The surface our binder covers is a patchwork of exposed phenylalanines, clustered aspartates and a few basic side chains, most of them on loops. It belongs to our target, a six-bladed beta-propeller from the bacterial candidate phyla.

Here is the target: MTAKHFFLAALLALAAGGTAWADFGDGPGEFIFPSGIALDREGNIYVSEIGNDRIQKLDADQQGLNSWGRFGRDSADFDDPTALAFGPDGNLYIVDSGNRRVVVCDTAGNTLWHIPLPDSSKPWGIAFAAEYFYVSDRQNNQIYLFNQNRNLISALGQSGSLNGQFLQPKGLAADGNKRLYVVDAGNNRIQVFSPEGIFIRSWGGYGEGEGEFDNPGCIFSGPSGQLMITDSGNDRFQEFTAEGLFSSYGGGPGTEPGQFLNPNGIAIDSRGTLYIVDTDNHRIQVFSSQ

And here is our starting minibinder, 79 residues long: MKLILEPLSRKEAQVFAEKYAKKLEKNGLPAEVEGLDPADGKTYRFEVKLKNGEVKGEIIVPKEPNPLKKPKKEPWDYL

Structure prediction before any mutation:
């Protein structure tokens, strides 16, 4: 499958009904308000759950393999875990929003260290680039920039609606062309920056139309540079080119396969399988061309 | 604090109210959640009360969507 046909394969899988299951709960394979998602090379799925204050590891068939965390402030606790991603060291970086830190774990769930964030912050999203990683702060309306030694080196943005300003920024992504993508959720738009924070472009606006958003959540940069964004308030996802040109969308409100309620986490694996965290349906939906 | 949220099921609304009580306890304010069932059947209502009886929060969740269109706000954004 070429990169130009990646979205078509995901759309055809959505039309075929996809695969969705899980019950509301705290057991293996169950979720309460799942939020972020990350995938390892073996096809294991890692999901943060705001409602259970845990990370759940599942296999490719969504069987619960392991889970860790509970509500609290101790070393292995979470309070509203949101985005998570694998760093270049192969470890899982988890935004522990209510404790204003990033928790770093191995793939077995052992806590390795913490990265503190400002005391007034409400962090949400995380993304890795070659030399940096970024954490969004929806309280102070900034994006924190960290170097490869995990030190905070600067903060981007301020409150507002002008270029380079934010209102409740959420999801983050970086691509292989050294672009940082920011879901500027309160402004219902996507903003694009250089790695050091120079504004490049933006697109969006409030609405239900193509290229419009209602409180968008997460963003994923695919292998061809395509952008997949959960348009959470519109209960759908949208695809764009790396330049911000609308390509397609999928979903709509509901509980049936291919429908969503407040979707957030989104990811695509190396085989083109699309994973969407269907937050308010307490499930992960999986759409495969295979 | 008085919050009027987007429509949720009763189980979902209770999870939100319990999280607020846990956050108060984490900050040294042990609290409990009490569900209230208004007679009109149009809302789910929860009070989050400290052990001394002080109500720190009132959480109201409508069963029906608001017909006026507004940007949606996720309930966790309030915490």
């Amino acid at each position: 499958m070429t990169a130009k046909h990646f979205f078509l394969a995901a759309l055809l899988a959505l039309a075929a009904g996809g695969t969705a299951w899980a019950d509301f709960g705290d057991g293996p394979g169950e979720f309460i308000f799942p939020s972020g998602i990350a995938l390892d090379r073996e096809g294991n799925i890692y999901v943060s759950e705001i409602g259970n204050d845990r990370i759940q590891k599942l296999d490719a068939d969504q069987q619960g393999l392991n889970s860790w965390g509970r509500f609290g402030r101790d070393s292995a606790d979470f309070d509203d875990p949101t985005a998570l991603a694998f760093g270049p060291d192969g470890n899982l970086y988890i935004v522990d929003s209510g404790n204003r830190r990033v928790v770093v774990c191995d793939t077995a769930g052992n806590t390795l260290w913490h990265i503190p964030l400002p005391d007034s912050s409400k962090p949400w999203g995380i993304a890795f680039a070659a030399e940096y990683f970024y954490v969004s702060d929806r309280q102070n309306n900034q994006i924190y920039l960290f170097n490869q030694n995990r030190n905070l080196i600067s903060a981007l943005g301020q409150s507002g609606s002008l270029n380079g300003q934010f209102l409740q920024p959420k999801g983050l992504a970086a691509d292989g062309n050294k672009r940082l993508y920011v879901v500027d959720a309160g402004n219902n738009r996507i903003q694009v920056f250089s790695p050091e924070g120079i504004f490049i472009r933006s697109w969006g606006g409030y609405g239900e139309g193509e290229g419009e958003f209602d409180n968008p959540g997460c963003i994923f940069s695919g292998p061809s540079g395509q952008l997949m964004i959960t348009d959470s308030g519109n209960d759908r996802f949208q695809e764009f080119t790396a330049e911000g040109l609308f390509s397609s969308y999928g979903g709509g409100p509901g509980t049936e396969p291919g429908q969503f309620l407040n979707p957030n986490g989104i990811a695509i694996d190396s085989r083109g399988t699309l994973y969407i965290v269907d937050t308010d349906n307490h499930r992960i939906q999986v759409f495969s061309s295979q | 604090m008085k919050l009027i949220l987007e429509p949720l099921s009763r189980k979902e609304a209770q999870v939100f109210a319990e999280k607020y009580a846990k956050k108060l306890e984490k900050n040294g304010l042990p609290a409990e959640v009490e569900g209230l069932d208004p007679a009109d059947g149009k809302t789910y209502r929860f009070e989050v009360k400290l052990k001394n009886g002080e109500v720190k929060g009132e959480i109201i969740v409508p069963k029906e969507p608001n017909p006026l269109k507004k940007p949606k706000k996720e309930p966790w954004d309030y915490l």

Every structure and binding effect we discuss is computed, not measured.

The binder lays its first helix across the target's Phe24, Phe33 and Phe71, with lysines reaching the target's Asp53, Asp79 and Asp80. Its C-terminal tail supplies further contacts. Each variant makes substitutions in the current lead, the best binder so far, beginning with this design.

## Variant 1: K23Q and K73A

Binder Lys23 rests against target Phe71 and forms salt bridges with Asp79 and Asp80, while binder Lys73 only grazes the target. In our computational screen, K23Q with K73A is predicted to weaken binding sharply, and we keep the starting design. No reliable pose emerges. Losing the charge beside the aspartates is a plausible cause, though we cannot separate the substitutions.

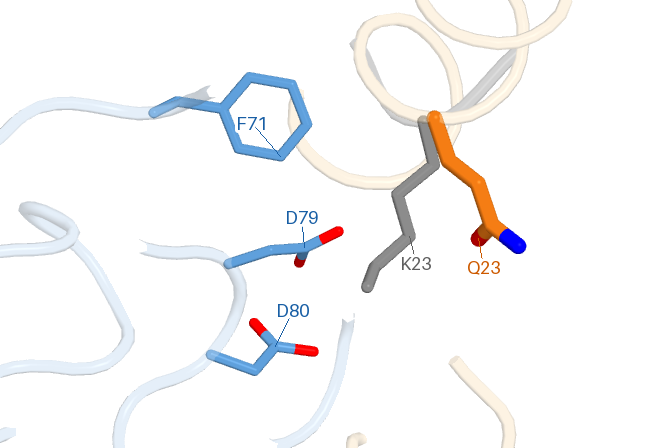
K23Q is laid onto the earlier pose near target Phe71, Asp79 and Asp80, with the old side chain gray, the new one orange and target residues blue. These views use one predicted model apiece and draw its polar contacts as dashes; the text counts only contacts that most of the models share.

## Variant 2: E12D and Y78F

Binder Glu12 lies against target Phe33 and hydrogen-bonds to His282; binder Tyr78 brushes target Lys122. The E12D and Y78F substitutions greatly reduce predicted affinity and are discarded. The model cannot place this binder with confidence. Perhaps aspartate is too short to reach the histidine, although the lost tyrosine hydroxyl could also matter.

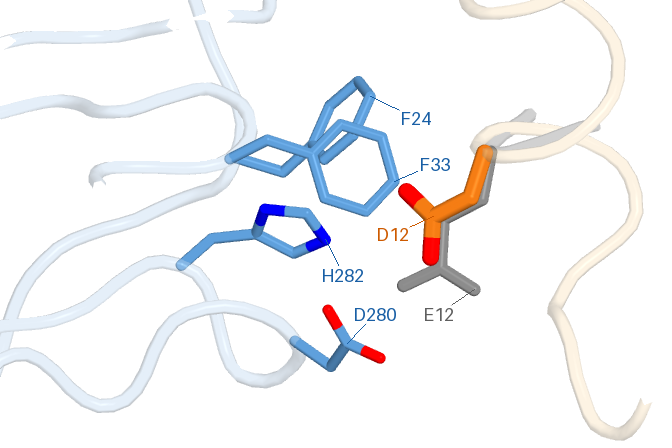
E12D is overlaid on the earlier pose beside target Phe24, Phe33, Asp280 and His282.

## Variant 3: K19H and N27Q

Binder Lys19 pairs with target Asp53 and Asp80, hydrogen-bonds to the Ile50 backbone and touches Phe71. Binder Asn27 hydrogen-bonds to target Arg73. Relative to the current lead, K19H with N27Q is expected to bind far worse, so we move on. There is no dependable pose, but a shorter, mostly neutral histidine seems ill suited to those aspartates.

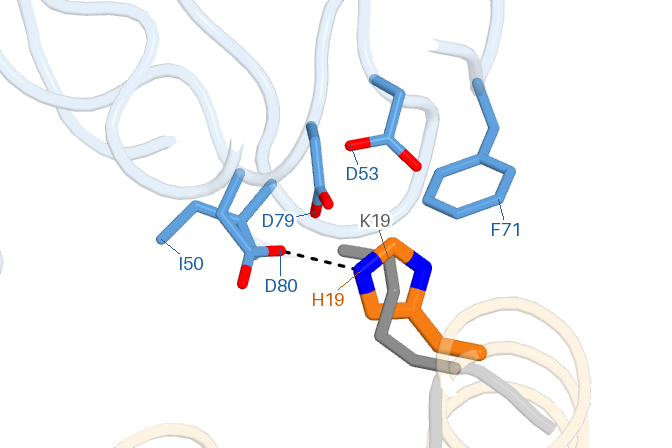
K19H appears among target Ile50, Asp53, Phe71, Asp79 and Asp80.

## Variant 4: E12Y and K22M

E12Y replaces the glutamate contacting target Phe33 and His282, and K22M replaces a lysine lying on target Phe71. The prediction classifies this mutant as affinity-reducing, and the lead stands. Both new residues keep their phenylalanine contacts, and binder Lys70 gains a salt bridge to target Asp235. However, the bond to target His282 disappears, which may explain the decline. Binder Asn27, Pro71 and Lys72 also lose contacts.

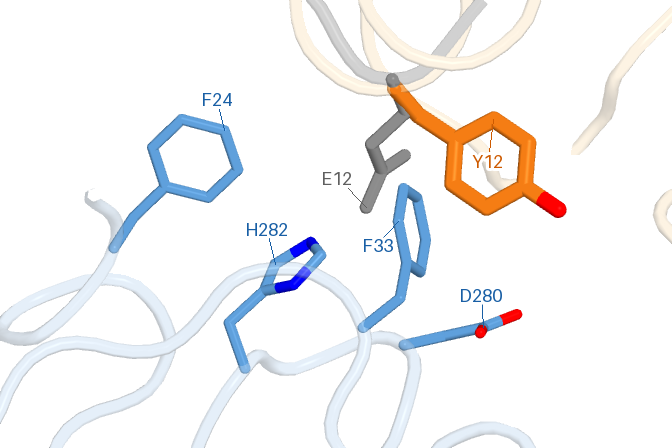
E12Y is shown with target Phe24, Phe33, Asp280 and His282.

## Variant 5: K23I and P71L

We return to binder Lys23, by target Phe71, Asp79 and Asp80, and also change binder Pro71, which touches target Tyr206. The K23I and P71L variant is one to drop, with far weaker predicted binding. No convincing complex appears. Isoleucine could pack against a ring but cannot form salt bridges, so lost charge is again a suspect.

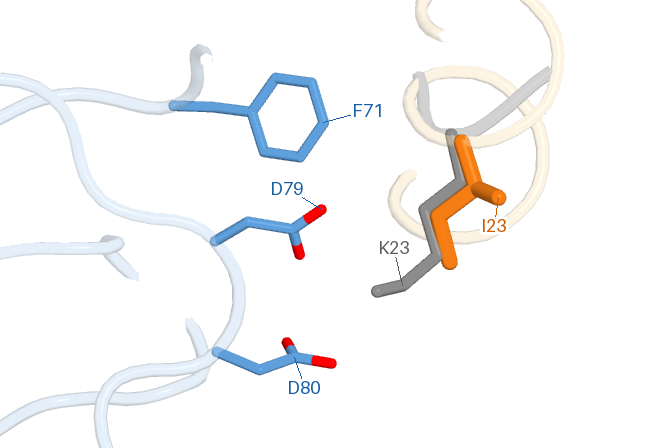
K23I is placed on the earlier pose near target Phe71, Asp79 and Asp80.

## Variant 6: K23L and K26S

That same lysine now changes alongside binder Lys26, which touches target Phe71, pairs with Asp79 and hydrogen-bonds to Arg73, Gly98 and Asn99. Our screen predicts that K23L with K26S weakens binding severely, so neither stays. The pose is uncertain, plausibly because both lysines serving target Asp79 are gone.

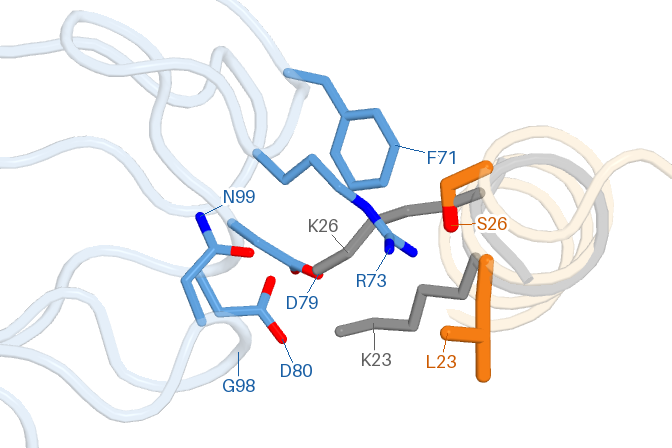
K23L and K26S are overlaid on the earlier pose with target Phe71, Arg73, Asp79, Asp80, Gly98 and Asn99.

## Variant 7: K19R and K69F

Binder Lys19 bridges target Asp53 and Asp80, and binder Lys69 pairs with target Glu208. The K19R and K69F substitutions reduce modelled affinity and are set aside. Arginine keeps the polar contacts and adds target Asp79, but leaves Phe71; the new phenylalanine finds no steady partner. Lost packing or the lost Glu208 salt bridge may be responsible, though contacts shift elsewhere too.

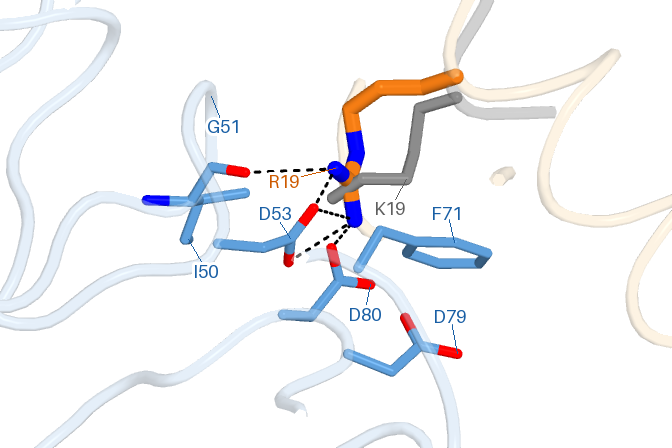
K19R is drawn with target Ile50, Gly51, Asp53, Phe71, Asp79 and Asp80.

## Variant 8: L79P

The binder's last residue, Leu79, hydrogen-bonds through its backbone to target Lys122. Compared with the current lead, L79P is predicted to bind much worse, and leucine stays. We get no trustworthy pose. Proline restricts the backbone, which may disturb how the tail meets the target.

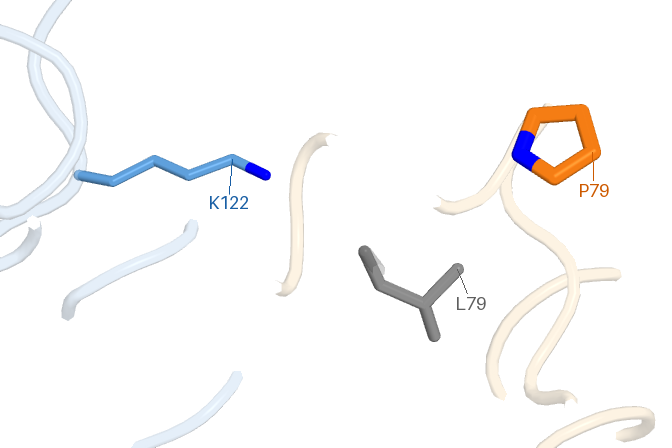
L79P is laid onto the earlier pose beside target Lys122.

## Variant 9: K11M and K19F

K11M changes a lysine resting on target Phe24, and K19F changes the one bridging target Asp53 and Asp80. The computed classification is strongly affinity-reducing, so the lead is unchanged. The binder finds no convincing placement. An uncharged ring facing aspartates is a likely problem, though methionine may contribute.

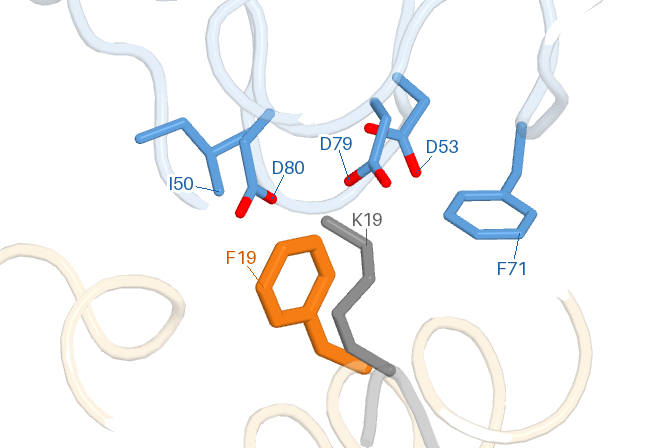
K19F is superimposed on the earlier pose among target Ile50, Asp53, Phe71, Asp79 and Asp80.

## Variant 10: R10K and E74D

Binder Arg10 has no steady target contact, and binder Glu74 hydrogen-bonds to target Asn262. The R10K and E74D variant is a keeper: it is predicted to bind better and becomes the current lead.

Binder Lys10 remains unengaged, and Asp74 only skims target Asn215 and Asn262. The gain may be indirect, since binder Ser9, Lys11 and Glu12 now meet target Trp21. Binder Asn27, Pro71 and Lys72 lose the same contacts as in variant 4, suggesting those are dispensable.

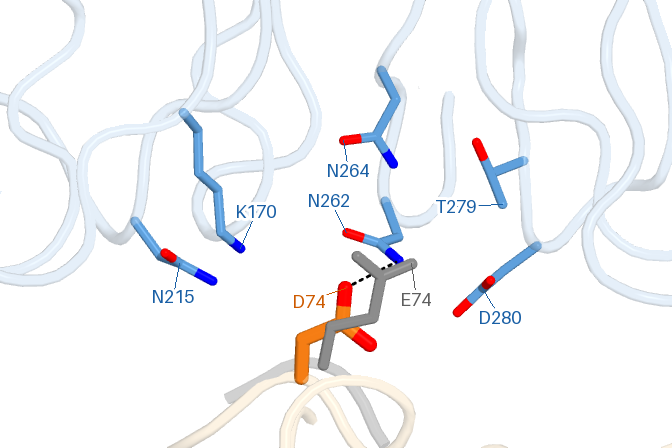
E74D appears with nearby target residues, including Lys170, Asn215 and Asn262.

## Variant 11: I4E and D40Q

Neither Ile4, on the binder's first strand, nor Asp40, in a binder loop, steadily touches the target. In our screen, I4E with D40Q is predicted to strengthen binding, and we carry both forward. The new residues make no steady contact either, so the interface does not explain the gain.

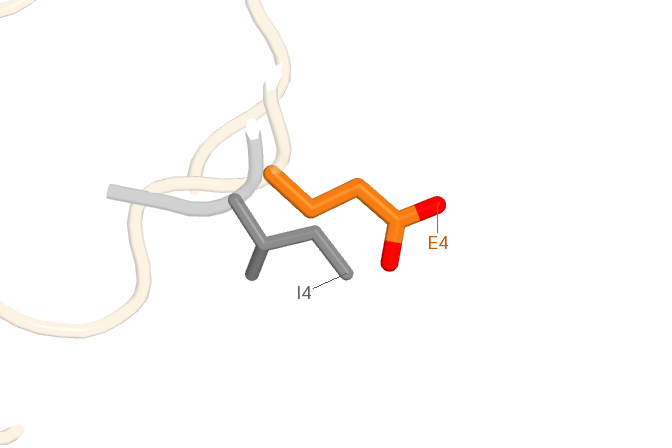
I4E is shown with no target residue close enough to draw.

## Variant 12: K11E and L29K

Binder Lys11 leans on target Phe24, while Leu29, in a binder loop, has no regular target partner. The K11E and L29K substitutions sharply reduce predicted affinity, and we reject them. Neither new residue holds a target contact. Lost packing on Phe24, perhaps together with the reversed charge, could account for the drop.

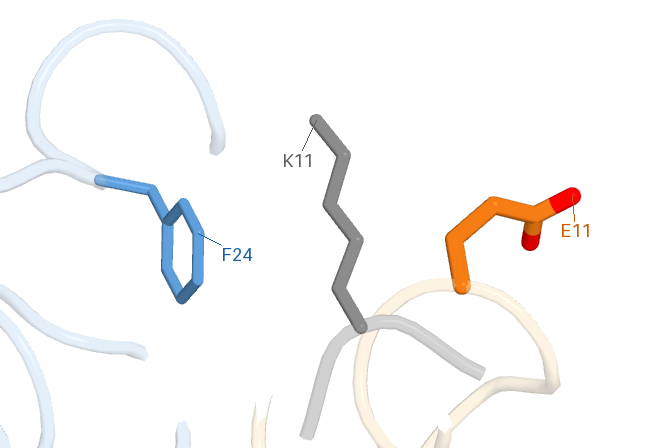
K11E is drawn beside target Phe24.

## Variant 13: P75L

Pro75 sits in the binder's tail without a lasting target contact. Relative to the current lead, P75L is expected to bind better, and we adopt it. Leucine settles against target Phe33, while binder Asp74 gains a salt bridge to target Lys170 and a hydrogen bond to Asn215. Here a single substitution earns the credit, probably through hydrophobic packing and a freer backbone.

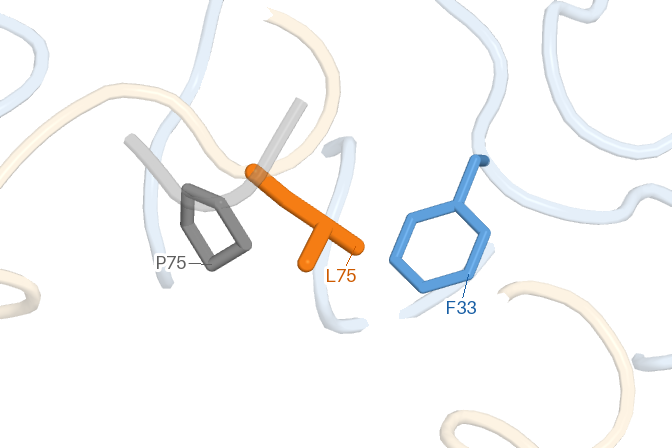
P75L is shown next to target Phe33.

## Variant 14: K23R and K70L

Binder Lys23 still contacts target Phe71, Asp79 and Asp80, and binder Lys70 hydrogen-bonds to the backbone of target Gly233. K23R with K70L is classified as strongly affinity-reducing in the prediction, so both lysines stay.

Arginine retains the salt bridges but loses the ring contact. Leucine scarcely reaches the target, and binder Asp74 loses its bond to target Asn215. Charge alone may be insufficient at binder position 23, or the damage may lie in the tail.

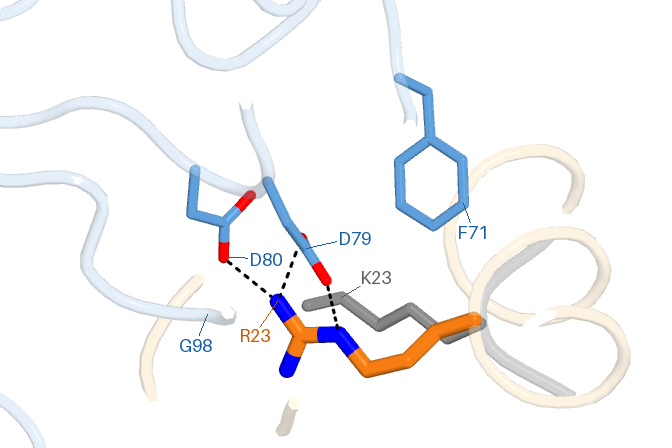
K23R appears with target Phe71, Asp79, Asp80 and Gly98.

## Variant 15: P7N and S9T

In the loop before the binder's helix, Pro7 has no steady target contact and Ser9 lightly touches target Trp21. The P7N and S9T variant is one to keep, with better predicted binding. The asparagine just brushes target Asp280, and the threonine holds no contact. Elsewhere, binder Glu12 and Val15 gain target Phe24 while leaving Trp21 and Phe33 respectively, and binder Pro67 meets target Leu261. The benefit may come from this reseating.

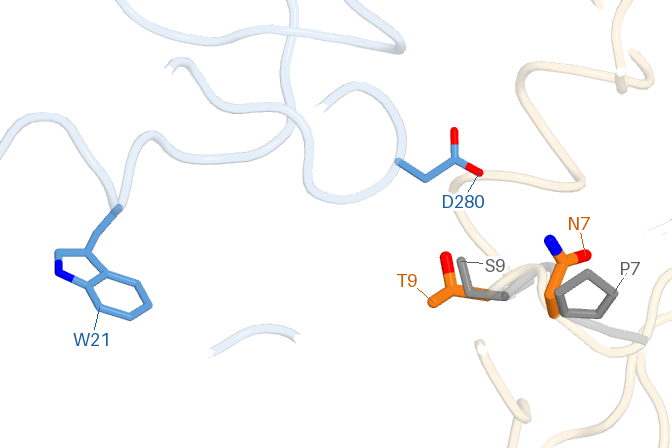
P7N and S9T are shown with target Trp21 and Asp280.

## What this target wants

Variant 15 is our best design, predicted to bind far better than the start. It carries I4E, P7N, S9T, R10K, D40Q, E74D and P75L.

Here is its sequence: MKLELENLTKKEAQVFAEKYAKKLEKNGLPAEVEGLDPAQGKTYRFEVKLKNGEVKGEIIVPKEPNPLKKPKKDLWDYL

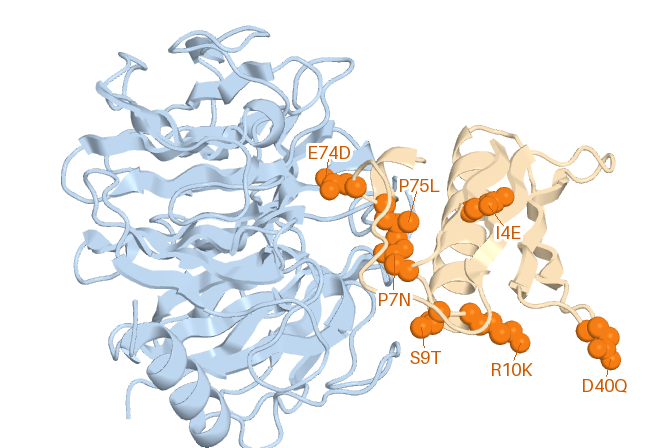
The final complex shows the target in pale blue and the binder in pale orange, with side chains changed from the start as orange spheres.

Along the binder's helix, the predictions favor lysines at 19, 23 and 26, whose charged tips meet the target's aspartates while their hydrocarbon stems can lie against Phe71. They also favor binder Lys11 and Val15 on target Phe24, and a glutamate at binder position 12 that reaches target His282.

In the tail, they favor hydrophobic binder residues, Leu75 and Trp76, against target Phe33, and acidic ones, Asp74 and Asp77, opposite target Lys170 and Arg138. Binder Val15, Trp76 and Asp77 are never varied, so their case rests on modelled contacts alone.

They argue against proline at binder position 79. Less certainly, because those substitutions come in pairs, they also argue against making Lys11 acidic, replacing Glu12, or exchanging the binder's aspartate-facing lysines, even for arginine.